Engineer: The target is a DNA-binding protein of the excisionase family: MSVLRATRPALRRPTESESRMALESSRRLGAVVADLDQPGEDGSGQGGAEVVVQVKGQGASESLTIPLSALTLLRMILEEMAQGNAITITPVHAELTTQEGADLLHVSRPFLIKLLEGGEIPYRTVGRHRRVRFDDLMAYKQHTDVARAKVLDELVSQAQELDMGY
The starting minibinder is: SPEERMEQALKAALKAIVENEDPILADQVEEFMKAVMRKIDEKLREARRAEDSPENRREIRRLERLKRMFEKYFRELMRIKRELEKLR

A model of the two together, with the target as the first chain:
């Protein structure tokens, strides 16, 4: 099973009323999240701010302390609902198998193994299986994203020298 | 020469696509090549309509050579894209 989407039965798109509510809530929540997501002055104590959320229902009230990152995810959900989209949530483990890592990078499993064995991406062994940290895969992916942009910049630059700029 | 630098950049781009198994870059390079080939065709149409001159004939030959270079690498890119699909 890859770094997979978890499909829940009975996916449902929001109603028009739910979409309007989500739009209003997303806008208000965005301002709150932006205020709370200010970087620390020196970076010490980083790990994300905590937020107290009060949930009130009919006859029930509960205050919860959650990480700011969870509130950021809620805002993203509300934005999608505002557009009328159904949503699935797919968790990604901190460590991935080689197949899951390959799927994440959009490469073949043998190619990922070559990267691991060549020392391009750190890994560890658990029994007979390799495990790769999500963060190390993302660092590699970011590096390739930058390299891609450089390739395109060079192509465009050379086309401009040929008077083929667009 | 500018044409040699363009060819070297195209080769480097195709090499990067293969070495990184990168379908995103492949699609981006495809769109780039299509845009340039359209521009070359536009310039060829303009040059073929203009007055015959030594300068104009030279420009037509330059554009025709450039178009052949891009067609060569476009065929190679399509081959690479097919191979990438087989890996998925």
């Amino acid at each position: 099973m890859s770094v997979l989407r978890a499909t829940r039965p009975a996916l449902r798109r929001p109603t028009e009323s739910e979409s309007r509510m989500a739009l209003e809530s997303s806008r208000r929540l965005g301002a709150v999240v932006a205020d709370l997501d200010q970087p620390g002055e020196d970076g010490s104590g980083q790990g994300g701010a905590e937020v107290v959320v009060q949930v009130k229902g009919q006859g029930a009230s509960e205050s919860l302390t959650i990480p700011l990152s969870a509130l950021t995810l809620l805002r993203m959900i509300l934005e999608e609902m505002a557009q009328g989209n159904a949503i699935t949530i797919t968790p990604v483990h901190a460590e991935l198998t080689t197949q899951e890592g390959a799927d994440l990078l959009h490469v073949s499993r043998p190619f990922l193994i070559k990267l691991l064995e060549g020392g391009e991406i750190p890994y560890r062994t658990v029994g007979r299986h390799r495990r790769v940290r999500f963060d190390d895969l993302m660092a590699y992916k970011q590096h390739t994203d930058v390299a891609r942009a450089k390739v395109l910049d060079e192509l465009v630059s050379q086309a401009q020298e040929l008077d083929m700029g667009y | 020469s500018p044409e040699e630098r363009m060819e070297q950049a195209l080769k480097a781009a195709l090499k990067a696509i293969v070495e990184n198994e990168d379908p995103i870059l492949a699609d981006q390079v495809e769109e780039f090549m299509k845009a340039v080939m359209r521009k070359i065709d536009e310039k060829l149409r303009e040059a073929r309509r203009a007055e015959d001159s030594p300068e104009n004939r030279r420009e037509i030959r330059r554009l025709e050579r450039l178009k052949r270079m891009f067609e060569k690498y476009f065929r190679e890119l399509m081959r690479i894209k097919r191979e990438l699909e087989k890996l998925r």

Analyst: Every structure and binding effect discussed here is predicted by computation rather than measured.

Engineer: In the first trial, is the binder with Ser1Gly, Glu21Arg and Lys39Val worth synthesizing for tighter binding?

Analyst: Yes, it is predicted to bind better and becomes the parent sequence. In a binder loop, Arg21 gives up glutamate's hydrogen bonds to target Ser108 and only grazes target Phe111. Val39 keeps lysine's contact with target Met164, and position 1 stays free. New contacts elsewhere, including binder Pro23 against target Phe111, may compensate, but no single substitution can be credited.

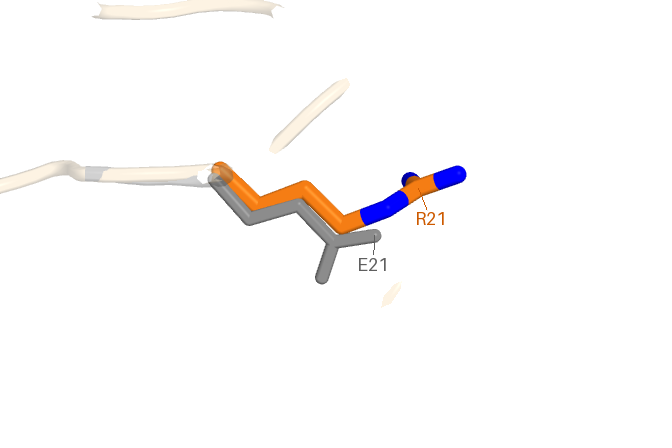
Glu21Arg has no target residue near enough to draw; close-ups show old side chains gray, new ones orange and target residues blue. The close-ups each come from a single predicted structure, whose polar contacts are dashed; some don't hold up in repeat predictions, and the text doesn't count them.

Engineer: Do Ala35Lys, Val36Ile and Arg88Ala make this a weaker binder?

Analyst: Not weaker, just equivalent in the prediction, so the parent sequence stays. On the binder's second helix, Lys35 still meets target Tyr166, and Ile36 still meets target Met164 and Tyr166, suggesting room for larger side chains. Position 88 only brushes the target either way.

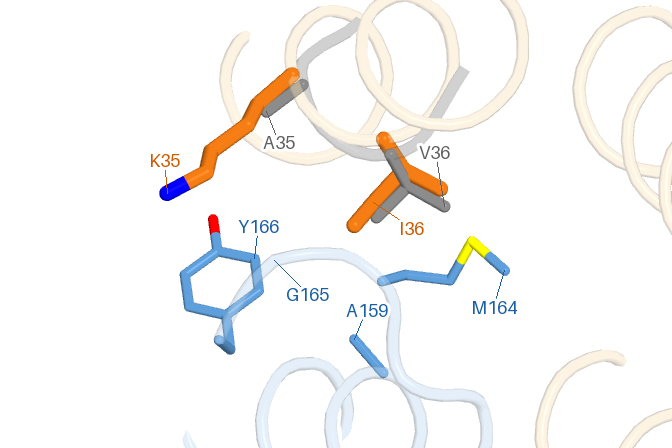
Val36Ile and Ala35Lys with target Met164, Gly165 and Tyr166.

Engineer: Do Ala13Gln, Asp22Asn and Phe32Arg damage the interface?

Analyst: Yes, predicted binding suffers greatly, and no reliable pose emerges. In the parent sequence, Ala13 touches target Leu155, Asp22 forms a salt bridge with target Arg148, and Phe32 lies against target Leu155, Val156, Ala159 and Tyr166. Crowding, lost charge pairing or lost hydrophobic packing could each contribute.

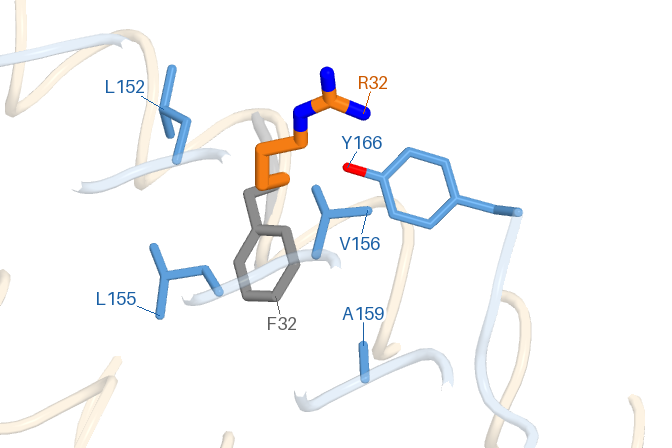
Phe32Arg laid onto the earlier pose, with target Leu155, Val156, Ala159 and Tyr166.

Engineer: Would Gln28Pro, Ala35Val, Val39Lys and Glu46Arg compromise the binder's hold?

Analyst: Unlikely; the predicted hold stays about the same, and none is carried forward. Although proline can strain a helix, Pro28 retains the contact with target Leu152. Val35 still touches target Tyr166, Lys39 reaches target Gly165 as well as Met164, and position 46 remains out of contact.

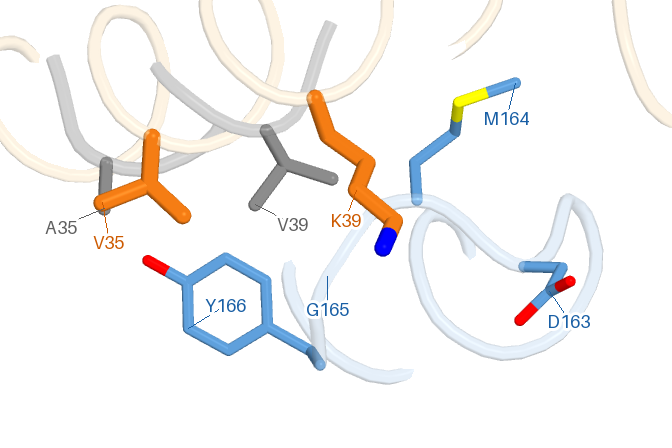
Val39Lys and Ala35Val with target Met164, Gly165 and Tyr166.

Engineer: Glu3Phe, Met6Tyr, Phe32Val and Leu63Phe: keep or toss?

Analyst: Toss; predicted binding worsens sharply. Phe3 settles against target Leu162, and Tyr6 keeps methionine's partners. But Val32 retains only target Val156, and Phe63 loses target Met164, as do binder Val36 and Lys43. Thinner hydrophobic coverage is a plausible cause, though the blame cannot be divided.

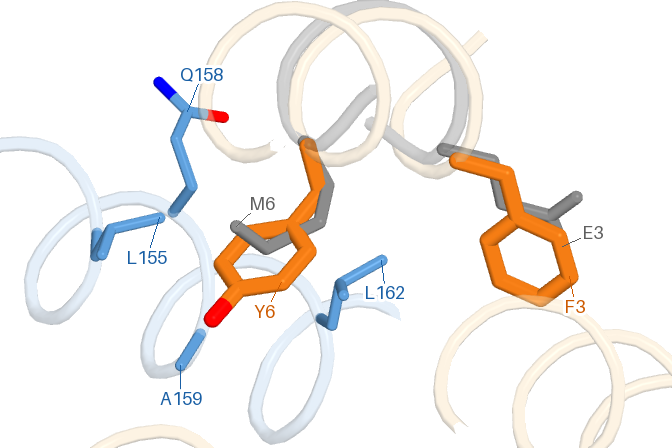
Met6Tyr and Glu3Phe with target Leu155, Gln158, Ala159 and Leu162.

Engineer: Is a variant with Arg5Met, Phe32Lys and Leu66Ile worth making for tighter binding?

Analyst: Probably not; predicted binding looks unchanged, so we keep the parent sequence. Met5 forfeits the salt bridge to target Glu161, and Ile66 shifts from target Met164 to Leu162. Lys32 loses target Leu155 and Ala159 but touches Val156 and hydrogen-bonds to Tyr166, which may compensate. So position 32 need not always be aromatic.

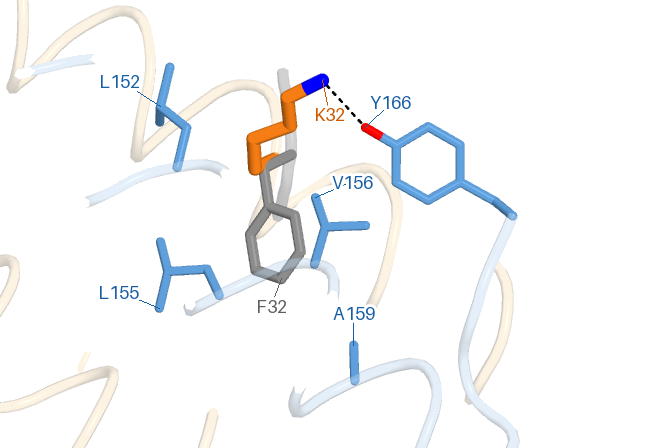
Phe32Lys with target Leu155, Val156, Ala159 and Tyr166.

Engineer: Might Pro2Val, Phe32Trp and Leu87Tyr weaken the binder?

Analyst: No, the computed binding is equivalent, and these are set aside. Trp32 covers target Leu155, Val156 and Ala159, as expected of a broad hydrophobic ring, but misses Tyr166. Val2 makes fuller contact with target Leu162, while position 87 loses its backbone hydrogen bond to target Lys114.

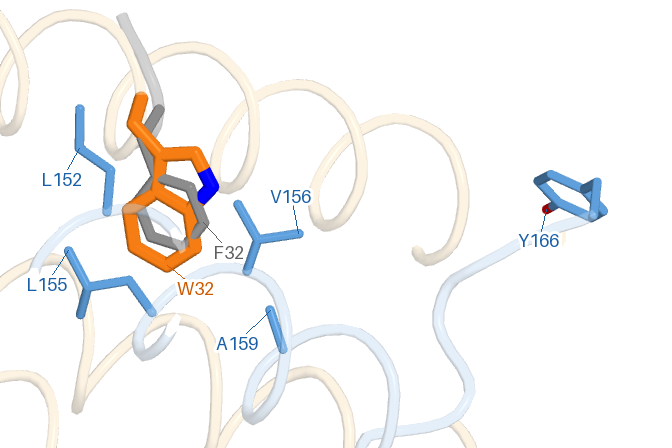
Phe32Trp with target Leu155, Val156, Ala159 and Tyr166.

Engineer: Can you tell me whether Pro2Val, Ala13Gln, Val29Ala and Ala35Val harm the interface?

Analyst: Yes, predicted binding suffers severely, with no dependable pose. Pro2Val and Ala35Val each appear in an earlier neutral trial, so suspicion falls on positions 13 and 29, which both touch target Leu155 in the parent sequence. Glutamine may crowd that leucine, while alanine at 29 may leave a gap.

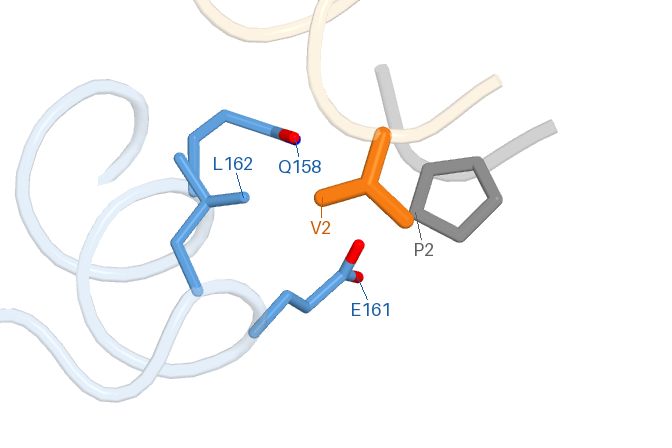
Pro2Val with target Gln158, Glu161 and Leu162.

Engineer: Would Arg21Glu, Pro23Ser and Lys86Ala loosen the hold on the target?

Analyst: Unlikely; the hold is predicted to tighten, and this becomes the parent sequence. The restored Glu21 rests against target Val107 and Phe111 and hydrogen-bonds to Ser108, including its backbone. A carboxylate can accept hydrogen bonds that arginine cannot, which may explain the gain, although it is not tested alone. Ser23 trades proline's contact with target Phe111 for a glancing one with His106, and position 86 stays free.

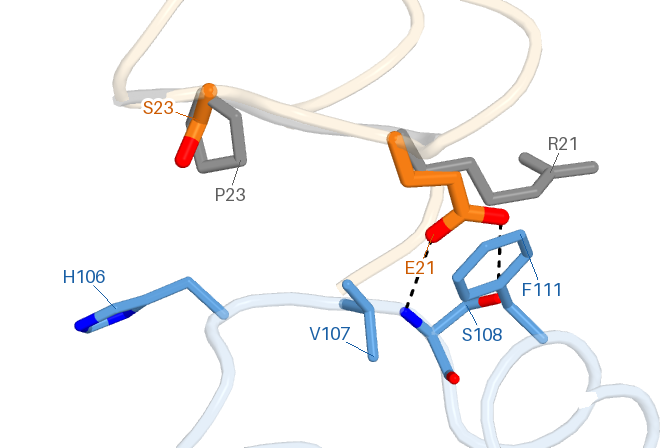
Arg21Glu and Pro23Ser with target His106, Val107, Ser108 and Phe111.

Engineer: Keep or toss Glu21Ser, Phe32Asp, Leu66Val and Leu87Phe?

Analyst: Toss; modelled binding worsens. The shorter Ser21 loses the hydrogen bonds to target Ser108. Asp32 hydrogen-bonds to target Tyr166 but abandons Leu155, Val156 and Ala159, a surface poorly suited to a short, charged side chain. Either loss may outweigh Val66's added contact with target Leu162. Position 87 remains marginal.

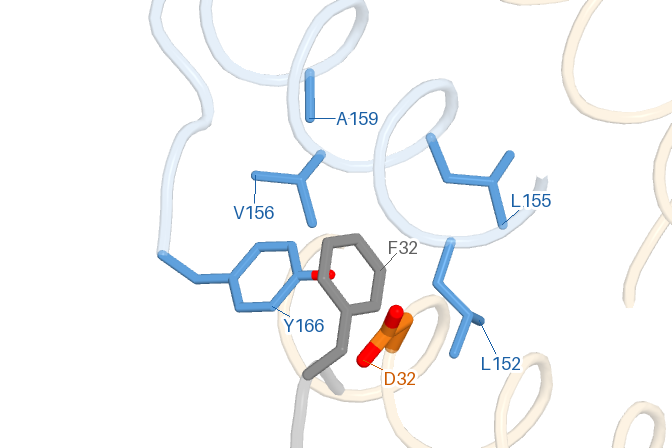
Phe32Asp with target Leu155, Val156, Ala159 and Tyr166.

Engineer: Do Met6His, Ala9Asp and Arg62Val merit synthesis if I want tighter binding?

Analyst: No, predicted binding is far worse. On the binder's first helix, the more polar His6 keeps target Gln158 and Leu162 but loses Leu155 and Ala159. Asp9 brings negative charge near target Glu154, probably a repulsion. Val62 loses arginine's hydrogen bond to the backbone of target Leu162. All three could contribute.

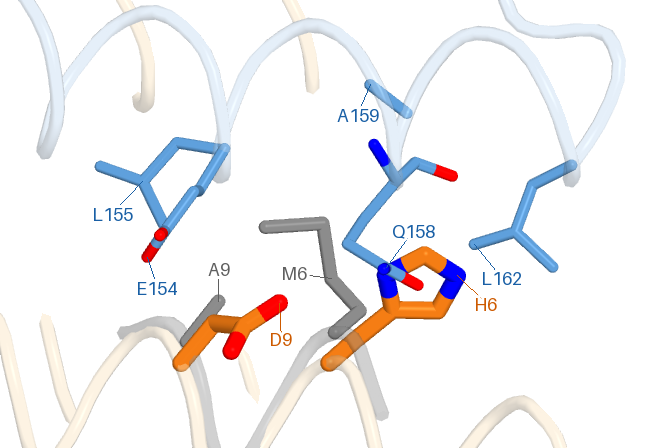
Met6His and Ala9Asp with target Glu154, Leu155, Gln158, Ala159 and Leu162.

Engineer: I wonder whether Ser23Glu, Ala35Gly and Val39Glu give a weaker binder.

Analyst: Not weaker, just comparable as modelled, so the parent sequence stands. Glu39 keeps target Met164 and adds a hydrogen bond to the backbone of Gly165, while Gly35 lets go of target Tyr166. Position 23 still only skims target His106. The gains and losses may cancel.

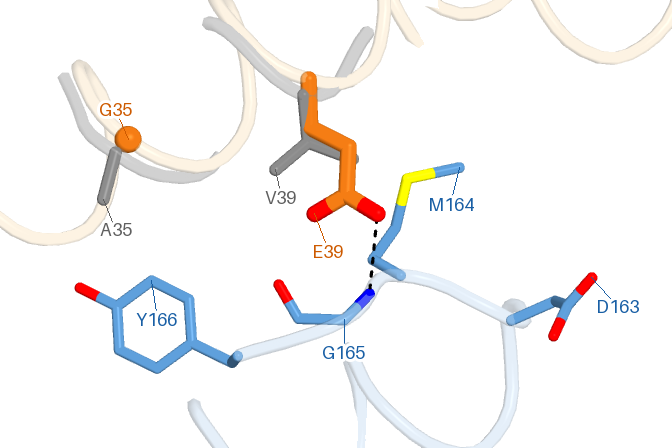
Val39Glu and Ala35Gly with target Met164, Gly165 and Tyr166.

Engineer: Is the interface damaged by Gly1Ser, Ser23Pro and Val39Lys?

Analyst: Yes, predicted binding suffers, so these returns to starting residues are dropped. Ser1 and Pro23 make no lasting contact, and Lys39 touches target Met164 as valine does. Elsewhere, binder Arg62 loses its hydrogen bond to target Leu162, and binder Val36 loses target Tyr166. The contacts do not clearly explain the decline, and Val39Lys also appears in a neutral trial.

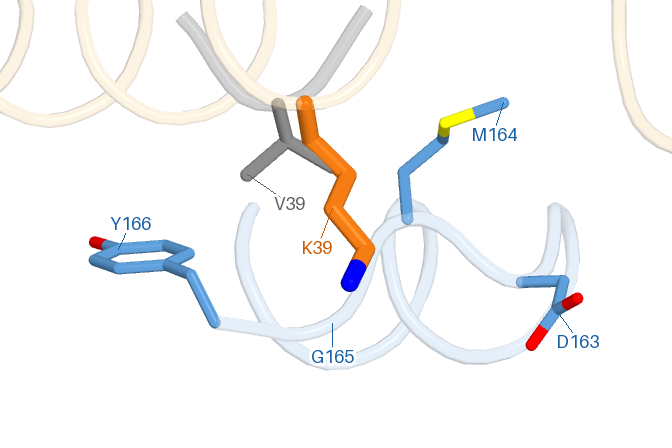
Val39Lys with target Asp163, Met164, Gly165 and Tyr166.

Engineer: Would Ala9Lys, Ala13Arg, Leu25Ala and Phe32Met compromise the grip?

Analyst: Yes, the predicted loss is large. Lys9 reaches target Gln158, but Arg13 puts a long, charged side chain against target Val151 and Leu155. Ala25 loses target Val151 and Leu152, and Met32 loses Val156 and Ala159. Binder Leu10 and Val29 also part from target Leu155, suggesting that packing along the target helix is disrupted.

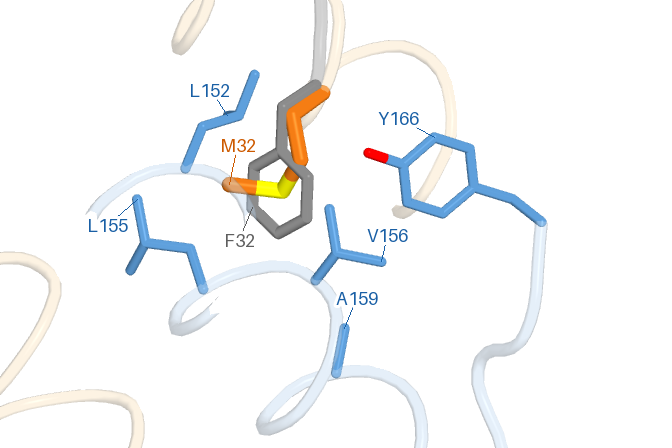
Phe32Met with target Leu155, Val156, Ala159 and Tyr166.

Engineer: Ile24Lys, Ala35Gly, Glu55Ala and Arg88Ile: keep or toss, binding-wise?

Analyst: Keep; predicted binding improves, making this the parent sequence. At the binder's C-terminus, Ile88 retains target His106 and adds Val107, a natural hydrophobic partner. Gly35 only grazes target Tyr166, and position 55 makes no steady contact. Lys24 still touches target Arg148 but brings like charge near it and target Lys141, so the gain may come despite that substitution.

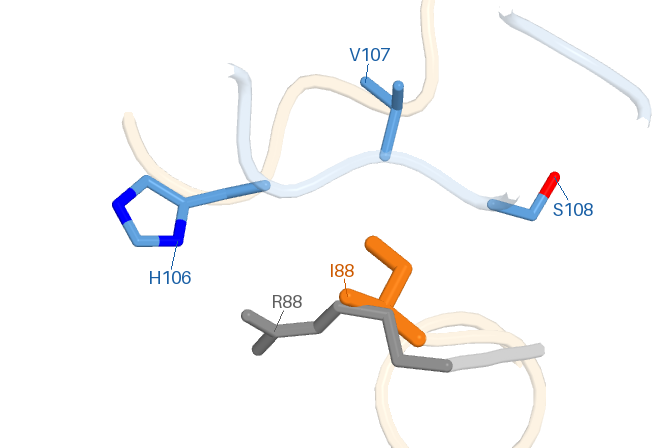
Arg88Ile with target His106, Val107 and Ser108.

Engineer: Which design is best overall?

Analyst: That last one, with a confidently modelled interface and far better predicted binding than the start: GPEERMEQALKAALKAIVENEDSKLADQVEEFMKGVMRVIDEKLREARRAEDSPANRREIRRLERLKRMFEKYFRELMRIKRELEALI

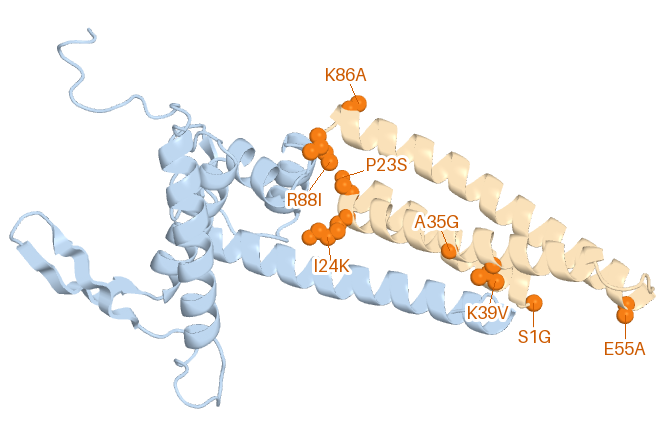
The final complex, with the target pale blue, the binder pale orange and side chains that differ from the start as orange spheres.

Engineer: What does this target want from a binder?

Analyst: The predictions favor hydrophobic coverage of the target helix from Val151 to Leu162, especially Leu155, supplied by binder Met6, Leu10, Ala13, Leu25, Val29 and Phe32. Position 13 seems to need a small side chain. Position 32 is best supported as phenylalanine, though tryptophan and lysine appear in neutral trials. Binder Val36, Val39, Ile40 and Leu66 surround target Met164, while Ile88 meets target His106 and Val107. Positions 35 and 39 accept varied chemistry.

Around that core, the favored design hydrogen-bonds binder Glu21 to target Ser108 and pairs binder Asp22, Arg5 and Lys43 with target Arg148, Glu161 and Asp163, respectively, though the Arg5 bridge looks dispensable.

The predictions argue against long polar side chains at 13, replacing Met6 with tyrosine or histidine, shrinking 25 or 29, short side chains at 32, and negative charge at 9 beside target Glu154. Because the substitutions come in groups, each of these preferences remains an inference.